# Designing a minibinder for peptidyl-prolyl cis-trans isomerase B

A tryptophan stands among the arginines, phenylalanines and loops that form this site on peptidyl-prolyl cis-trans isomerase B from Eubacteriales. A 91-residue minibinder meets it mainly through helix 3, helped by helix 1 and strand 2. Every structure here, and every verdict on whether binding rises, falls or holds, is computed rather than measured.

Target sequence: MSEHPMLTIIMQDHQKMHFELYPEYAPASVSGFLRMVETHAYDGMSVARIVPDFVWQPWYDENKMPEMYHYVMEAETPFNGFKQNTLPLKRYTLALAGDGEHLSSPACFFIVAGDHCEERLNGRFAGIGRMVEGMAVFEALMQAPLRALPSPTDGVLINEPVFPQVIETIDFNLEGFQLVECPVFLP

Starting binder: MSEAERLIELIRRLLRNPKARAQLDESLERILTGEPDDGGTVEVELEIKPGRTLRIPVPARSSASLEEILRIIARILIFVLFFFEDADADR

Folding the sequences together gives this model.
């Protein structure tokens, strides 16, 4: 029987989203992510990117935490040869960002917000958990008005909420899970 | 393997588009020949996907080591790919 850490994202208005994490699918990814959470790296972080019917993705403040998002790890995904992670990337799945091929962020995460995302995401991004409570909170966050901002990449816009959505903090309980090594590389 | 070689290998792993890999090679050659833009910066241009071009200002070799320049490229590329790649997959 696998122990599942429980994770809570607490928004600045005190609304909560609760997740069950699955180390059996992605042990290094869950461990690395929780080590980042322990640093309070997400406290005060704004959501900078919402793509309707696709993803909700927190943004970092370059002045507060540039190093966290520069770390890379080998992706725990079937596409990168890690066959153990078969967690489907469907609505309410918590996953780590990556290049969709070989590399994953231990820190940059997203929540799947669409019903038809599996064909695009499965096997390429490391699913690490799923939302088990707070779906109404999440759906309200997804319905917020957005504005398009330029990005460093020509022809790509960033859609951020007009009114900031701010993470107050992220808490977790290991529920008996023992953190494992997550090899990371900082360029 | 030297730190520069490790960084080049990482950058090449991040670049899918063969054109972008060639642009990297051309930019590094220009940086190593000591022909900087005025003001001590050089622009590295990478077409990371067809129609998607990233422009990275880096310090000239007179102002920074090759390793420092490569770290800037790697870190900006990681940031761009890890935040924008998901949006491109929505097509």
């Amino acid at each position: 029987m696998s122990e599942h850490p429980m994770l809570t994202i607490i928004m600045q208005d005190h609304q909560k989203m609760h997740f069950e994490l699955y180390p059996e699918y992605a042990p290094a990814s869950v461990s690395g992510f929780l080590r980042m959470v322990e640093t309070h790296a997400y406290d005060g972080m704004s959501v900078a990117r919402i793509v309707p019917d696709f993803v909700w993705q927190p943004w970092y403040d370059e002045n507060k935490m540039p190093e966290m998002y520069h770390y890379v790890m080998e992706a725990e995904t079937p596409f990168n040869g890690f066959k153990q992670n078969t967690l489907p990337l469907k609505r309410y799945t918590l996953a780590l960002a990556g290049d969709g091929e070989h590399l994953s962020s231990p820190a940059c995460f997203f929540i799947v917000a669409g019903d038809h995302c599996e064909e695009r995401l499965n096997g390429r991004f490391a699913g690490i958990g799923r939302m088990v409570e707070g779906m109404a909170v999440f759906e309200a966050l997804m319905q917020a008005p957005l504005r398009a901002l330029p990005s460093p990449t020509d022809g790509v816009l960033i859609n951020e909420p007009v009114f900031p959505q701010v993470i107050e903090t992220i808490d977790f309980n290991l529920e008996g899970f023992q953190l494992v090594e997550c090899p990371v590389f900082l360029p | 393997m030297s730190e520069a070689e490790r960084l080049i290998e990482l950058i090449r792993r991040l670049l899918r588009n063969p054109k972008a890999r060639a642009q990297l090679d051309e930019s590094l050659e220009r940086i190593l020949t000591g022909e900087p833009d005025d003001g001590g910066t050089v622009e590295v241009e990478l077409e990371i996907k067809p129609g998607r071009t990233l422009r990275i200002p880096v310090p000239a070799r007179s102002s920074a080591s090759l390793e420092e320049i490569l770290r800037i490229i790697a870190r900006i590329l990681i940031f761009v790919l890890f935040f924008f790649e998901d949006a491109d997959a929505d097509r």

All mutations are in the binder. Each trial is built on and compared with the reference, the best design so far, beginning with the starting binder.

## Helix 3 between the target's Trp59 and Phe54

Trial 1. What happens when Phe83 to Leu is paired with Ala89 to Glu, both in helix 3?

Prediction: Binding is essentially unchanged, and the reference stays. Phe83 lies against the target's Gln57, Trp59, Tyr60 and Cys108, whereas the smaller leucine meets Arg49 and Ile158. Position 89 trades a backbone hydrogen bond to the target's Arg120 for a salt bridge. Gains and losses may cancel.

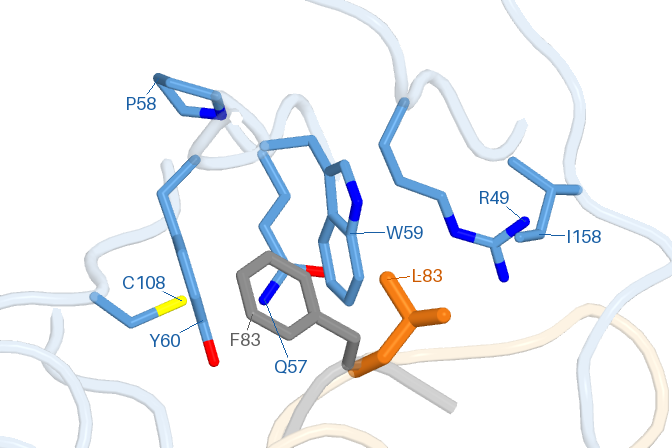
Phe83 to Leu near the target's Arg49, Trp59 and Ile158, with the old side chain gray, the new one orange and target residues blue. Throughout, dashed lines are the polar contacts of just the one model drawn; the text goes by what most predictions agree on, which may be fewer bonds.

Trial 2. How does Asp86 to Asn, in helix 3, affect the design?

Prediction: It outperforms the reference in silico and replaces it. The aspartate only grazes the target's Arg49 and Arg120, while asparagine hydrogen-bonds to Arg49 and rests against Phe54. A neutral amide probably settles beside an aromatic ring more easily than a carboxylate, which is costly to strip of water.

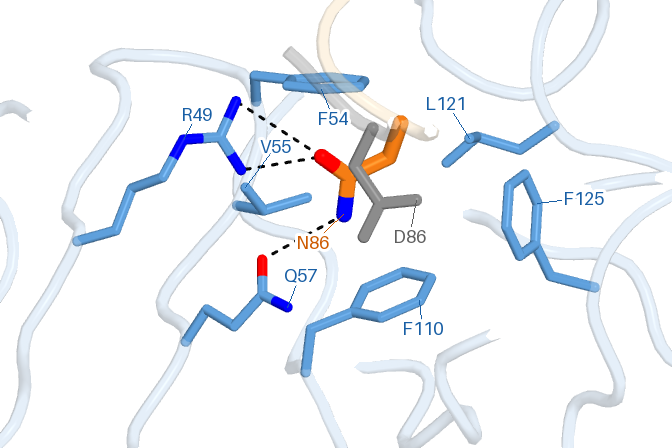
Asp86 to Asn beside the target's Arg49, Phe54 and Val55.

Trial 3. What follows from Asn86 to Trp?

Prediction: Binding is about the same, so asparagine is kept. Tryptophan gives up the hydrogen bond to the target's Arg49 but spreads across Phe54, Val55, Phe110, Leu121 and Phe125. This hydrophobic patch apparently accepts either a small amide or a large ring.

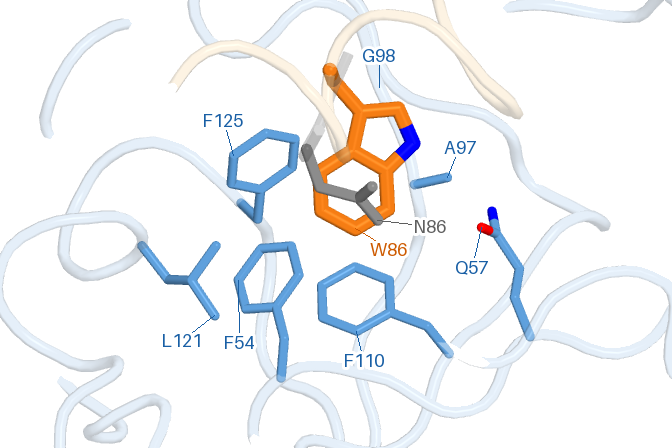
Asn86 to Trp among the target's Phe54, Phe110, Leu121 and Phe125.

Trial 4. What is the effect of Glu3 to Val in helix 1, with Phe79 to Trp and Phe83 to Trp in helix 3?

Prediction: Binding is far weaker, and the set is dropped. Position 3 has little contact either way. Both new rings touch the target's Trp59, but position 79 loses Tyr60 and Pro152, position 83 loses Arg49 and Gln57, and the binder shifts. Crowding around Trp59 is plausible, though no mutation is tested alone.

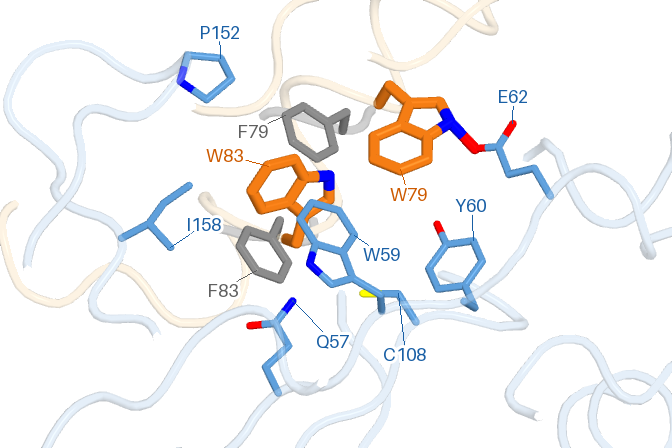
Phe79 to Trp and Phe83 to Trp around the target's Trp59, Tyr60 and Ile158.

Trial 5. How do Arg75 to Lys, Phe82 to Val and Ala89 to Glu fare together in helix 3?

Prediction: Affinity decreases sharply, and the reference stands. Phe82 fills a pocket lined by the target's Val72, Gly98, Asp99, Leu103, Ser104 and Ser105. Valine keeps only Gly98 and Ser105, despite a new backbone hydrogen bond. Lys75 loses the target's Pro187 but pairs with Glu67, and Glu89 hardly reaches Arg120. The underfilled pocket is the likeliest cause, although the mutations cannot be separated.

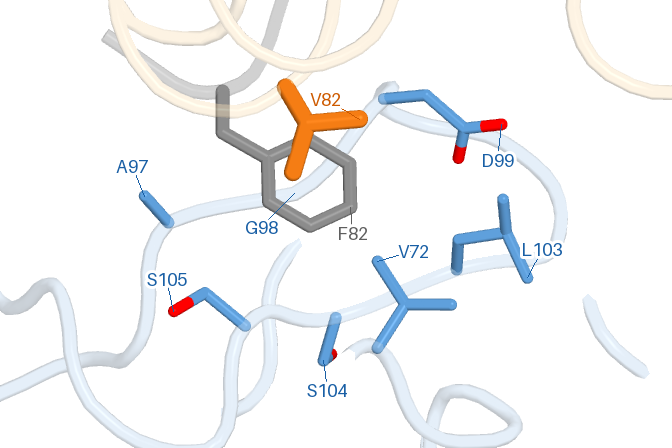
Phe82 to Val near the target's Val72, Gly98, Leu103 and Ser105.

Trial 6. What comes of the adjacent helix 3 mutations Phe83 to Leu, Phe84 to Glu and Glu85 to Gly?

Prediction: Binding is stronger, and this becomes the reference. Leu83 retains the target's Arg49, Gln57 and Trp59 and adds Ile158. Position 84 exchanges broad packing, including the target's Pro152 and Val156, for a hydrogen bond to Ser151. Gly85 removes a carboxylate from beside the target's Asp99, perhaps easing repulsion. The binder also shifts, bringing helix 1 onto the target's Tyr69, so credit belongs to the whole set.

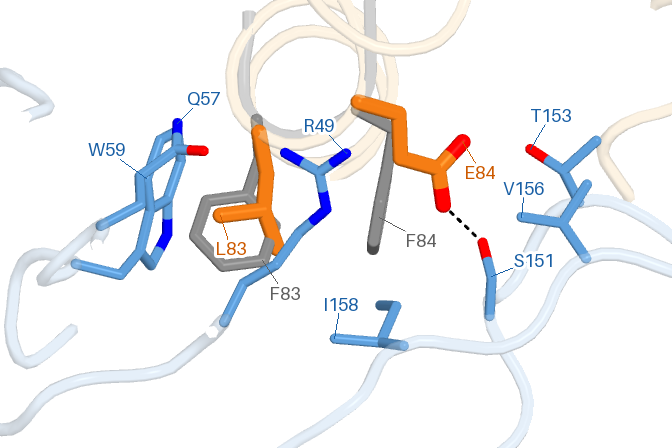
Phe83 to Leu and Phe84 to Glu near the target's Arg49, Trp59, Ser151 and Ile158.

## Helix 1 and the surroundings of the target's Trp59

Trial 7. What results from Arg6 to Gln in helix 1 with Phe79 to Arg in helix 3?

Prediction: Affinity increases, and both mutations are carried forward. Position 6 touches the target's Leu186 before and after. Arg79 leaves the target's Pro152 and Ile158 but stays on Trp59, where a cation could interact with the ring. The binder's Arg75 also gains a salt bridge to the target's Glu67. Which mutation matters more is unresolved.

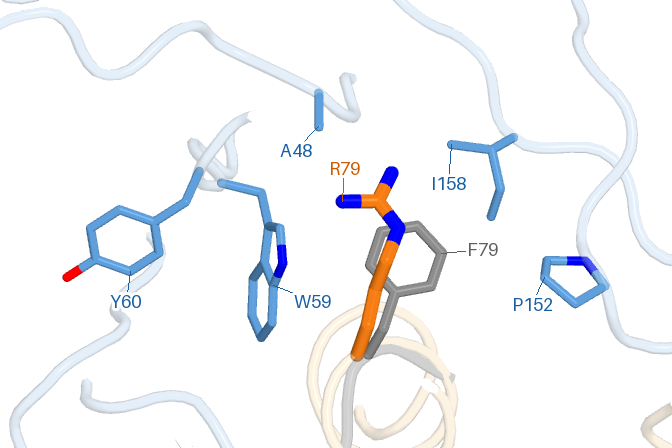
Phe79 to Arg near the target's Trp59, Pro152 and Ile158.

Trial 8. How does the design respond to Arg13 to Met in helix 1 and Ala87 to Tyr in helix 3?

Prediction: It performs on a par with the reference, which is retained. Methionine keeps the target's Phe185 and adds Leu103, and tyrosine reaches Val156, which alanine does not. The binder's Asn86 loses a hydrogen bond to the target's Gln57, possibly offsetting the added hydrophobic contact.

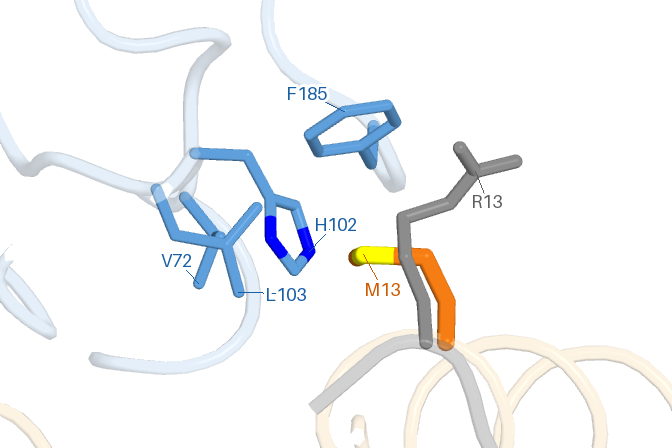
Arg13 to Met near the target's Leu103 and Phe185.

Trial 9. What does Arg79 to Tyr do alone?

Prediction: Binding is effectively unchanged, and arginine stays. Tyrosine also lies on the target's Trp59 and regains Pro152. A positive charge therefore seems unnecessary here, and the flat face common to guanidinium and phenol may be enough.

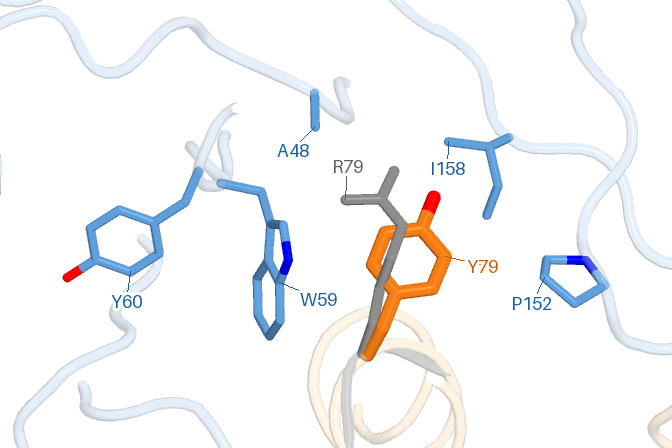
Arg79 to Tyr beside the target's Trp59 and Pro152.

## Strand 2 and helix 3 around the target's Pro152 and Arg49

Trial 10. What happens with Arg52 to Leu in strand 2, plus Arg79 to Glu and Val80 to Asn in helix 3?

Prediction: The design underperforms in silico and is set aside. Position 52 still touches the target's Thr153, and position 79 still touches Trp59. Position 80 swaps nonpolar contact with the target's Pro152 for a hydrogen bond to Thr153, while the binder's Asn86 slips off Phe54 and Val55. Lost packing may contribute, as may a carboxylate against an electron-rich ring.

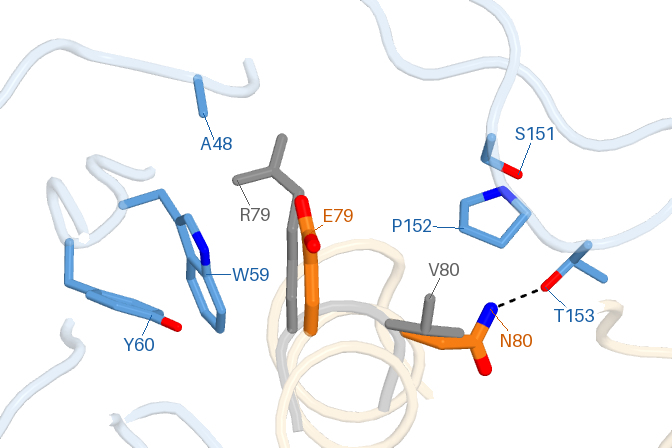
Arg79 to Glu and Val80 to Asn near the target's Trp59, Pro152 and Thr153.

Trial 11. What follows from Thr53 to Tyr in strand 2, with Leu83 to Ser and Glu84 to Met in helix 3?

Prediction: Binding is reduced, and none is kept. Position 53 loses its backbone hydrogen bond to the target's Asp154, and serine scarcely reaches the Arg49, Gln57 and Trp59 that leucine covers. The binder shifts, and Met84 enters the target's Phe54 patch while the binder's Asn86 loses Arg49 and Phe54. Methionine's extensive contacts apparently fail to repay these losses.

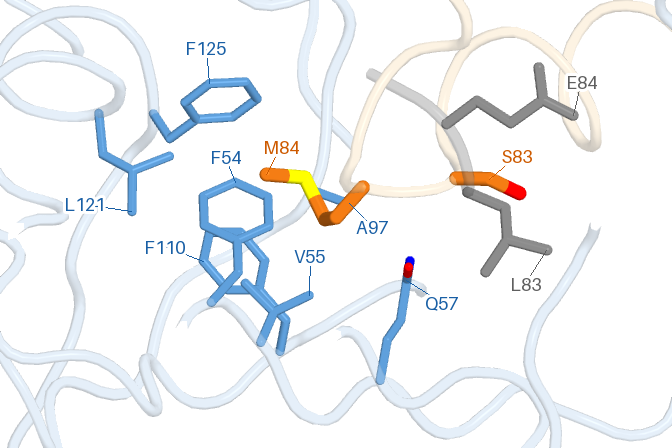
Glu84 to Met and Leu83 to Ser near the target's Phe54, Gln57 and Phe110.

## Helices 1 and 3 across the site

Trial 12. How do Gln6 to Glu and Arg13 to Glu in helix 1 combine with Arg79 to Met in helix 3?

Prediction: Affinity decreases, leaving the reference in place. Glu6 moves from the target's Leu186 to hydrogen-bond with Tyr69, Glu13 loses Phe185, and Met79 touches Trp59 and Pro152. The binder's Arg71 and Ala74 leave the target's Tyr69, and Arg75 loses its salt bridge. Added negative charge may suit this acidic target poorly.

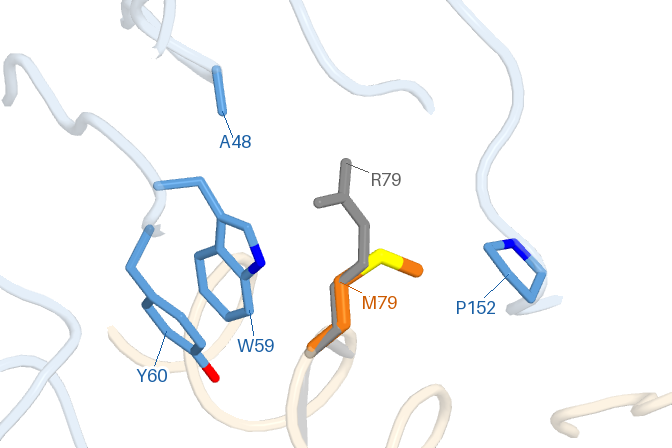
Arg79 to Met near the target's Trp59 and Pro152.

Trial 13. What is the effect of Arg79 to Phe, Leu83 to Tyr and Asn86 to Asp in helix 3?

Prediction: Binding is much weaker, and the set is discarded. Phe79 keeps the target's Trp59, but Tyr83 abandons Ala48, Arg49, Gln57 and Trp59 for Tyr60 and Cys108. Asp86 pairs with the target's Arg120, giving up hydrogen bonds to Arg49 and Gln57 and the Phe54 patch. This reverses trial 2, so aspartate probably contributes to the decline.

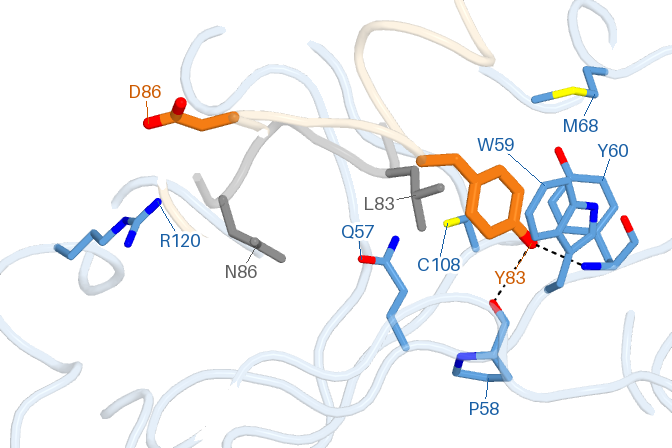
Leu83 to Tyr and Asn86 to Asp near the target's Gln57, Tyr60, Cys108 and Arg120.

Trial 14. What results from Arg55 to Ser in strand 2, with Ile78 to Ser and Leu83 to Val in helix 3?

Prediction: The design underperforms by a wide margin in silico and is dropped. Ser55 loses the salt bridge to the target's Asp154, Ser78 loses Met68, Tyr69 and Val72, and Val83 holds only Trp59. Each shorter side chain gives up contact, so the damage may be shared.

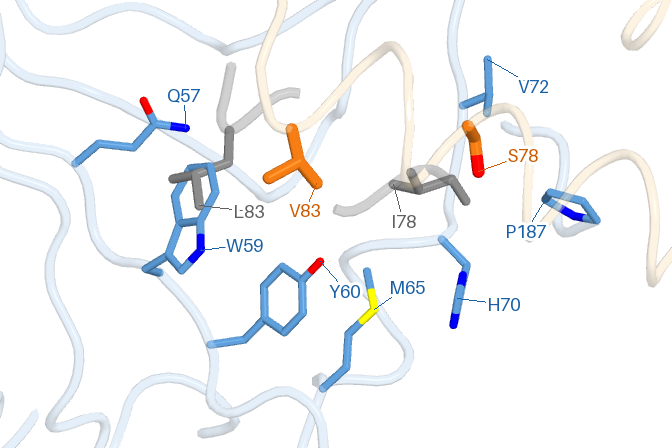
Leu83 to Val and Ile78 to Ser near the target's Gln57, Trp59 and Val72.

Trial 15. How does Gln6 to Asp in helix 1 fare with Glu84 to Leu and Ala89 to Lys in helix 3?

Prediction: Binding is weaker, so the reference remains. Leu84 touches the target's Val156 but cannot replace glutamate's hydrogen bonds to Ser151 and Thr153. Asp6 leaves the target's Leu186, helix 1 comes off Tyr69, and Lys89 finds no lasting partner where alanine had little. The lost hydrogen bonds are one plausible cause.

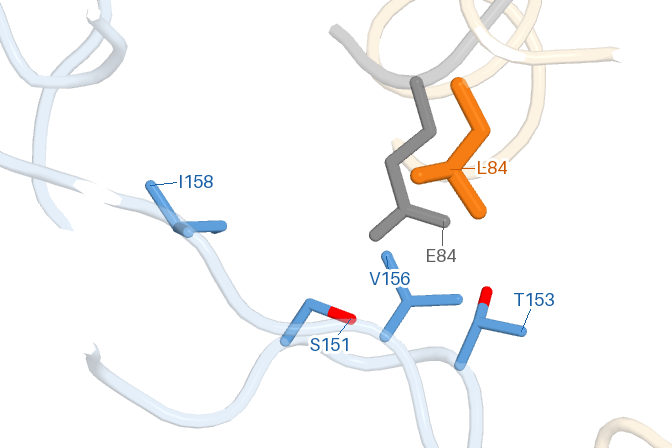
Glu84 to Leu near the target's Ser151, Thr153 and Val156.

## The flanks at the target's Asp154 and Tyr69

Trial 16. What comes of Leu54 to Lys in strand 2 with Arg75 to Asn in helix 3?

Prediction: Binding holds roughly steady, and the reference is kept. Lys54 leaves the target's Pro152 and pairs with Asp154, which the binder's Thr53 and Arg55 release. Asn75 replaces the salt bridge to the target's Glu67 with hydrogen bonds to the backbone of Pro66 and Met68. Both flanks seem to allow alternative polar partners.

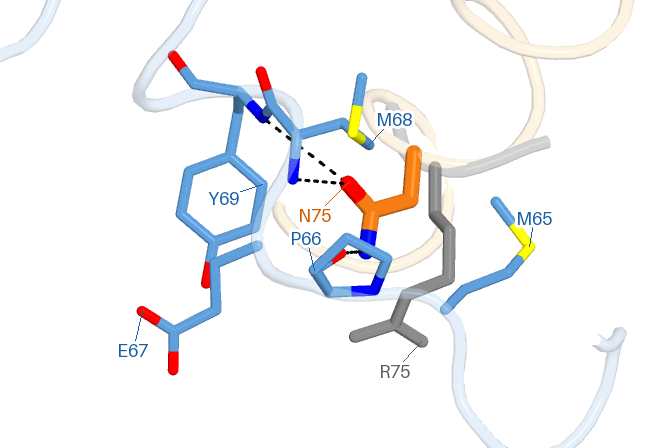
Arg75 to Asn beside the target's Pro66, Glu67 and Met68.

Trial 17. What happens with Arg71 to Val, Ala74 to Met and Gly85 to Tyr in helix 3?

Prediction: Binding is reduced, and the mutations are not adopted. Positions 71 and 74 still touch the target's Tyr69, and Tyr85 makes no stable contact where glycine made little. These contacts explain little, but the binder's Leu10, Arg75 and Ile78 lose the target's Tyr69, Glu67 and Met68, respectively, suggesting a disturbed fit nearby.

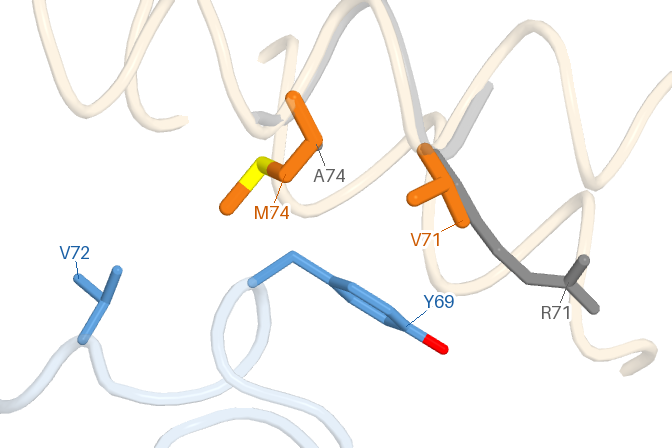
Ala74 to Met and Arg71 to Val near the target's Tyr69 and Val72.

## What this target wants from a binder

The best design comes from trial 7 and carries Arg6 to Gln, Phe79 to Arg, Phe83 to Leu, Phe84 to Glu, Glu85 to Gly and Asp86 to Asn. It far outperforms the starting binder in silico, and its interface is modelled with confidence.

Final binder: MSEAEQLIELIRRLLRNPKARAQLDESLERILTGEPDDGGTVEVELEIKPGRTLRIPVPARSSASLEEILRIIARILIRVLFLEGNADADR

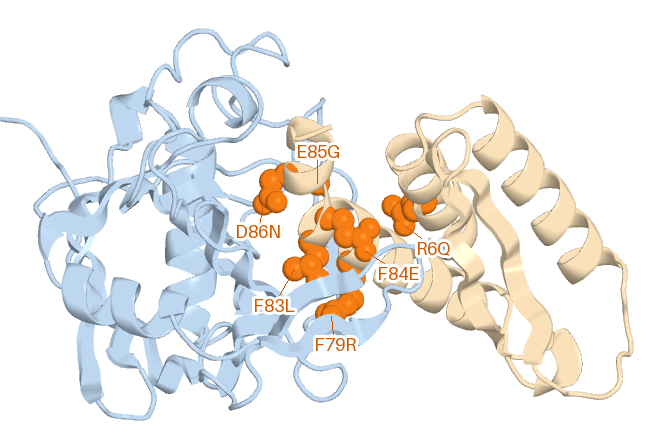
The whole final complex, with the target pale blue, the binder pale orange and the side chains that differ from the start as orange spheres.

The predictions favor an interface carried by the binder's helix 3. It has a branched hydrophobe at 78 against the target's Met68, Tyr69 and Val72, a phenyl ring at 82 in the pocket by Gly98 and Leu103, and leucine at 83 against Arg49 and Trp59. Glutamate at 84 hydrogen-bonds to the target's Ser151 and Thr153, with glycine following at 85. These preferences rest on combined mutations.

Single mutations give firmer guidance. Binder position 86 favors a neutral residue, asparagine or tryptophan, over aspartate, and position 79 takes arginine or tyrosine about equally well against the target's Trp59. On the flanks, the predictions support leucines at binder positions 7 and 10 near the target's Tyr69, a polar partner at 75 for the Glu67 loop, and a basic residue on strand 2 for Asp154.

The predictions caution against shrinking binder positions 78, 82 or 83, placing tryptophan or tyrosine at 83, replacing Glu84 with a hydrophobe, or adding acids to helix 1, though each appears only alongside other mutations. Extra hydrophobic contact alone does not reliably improve predicted binding.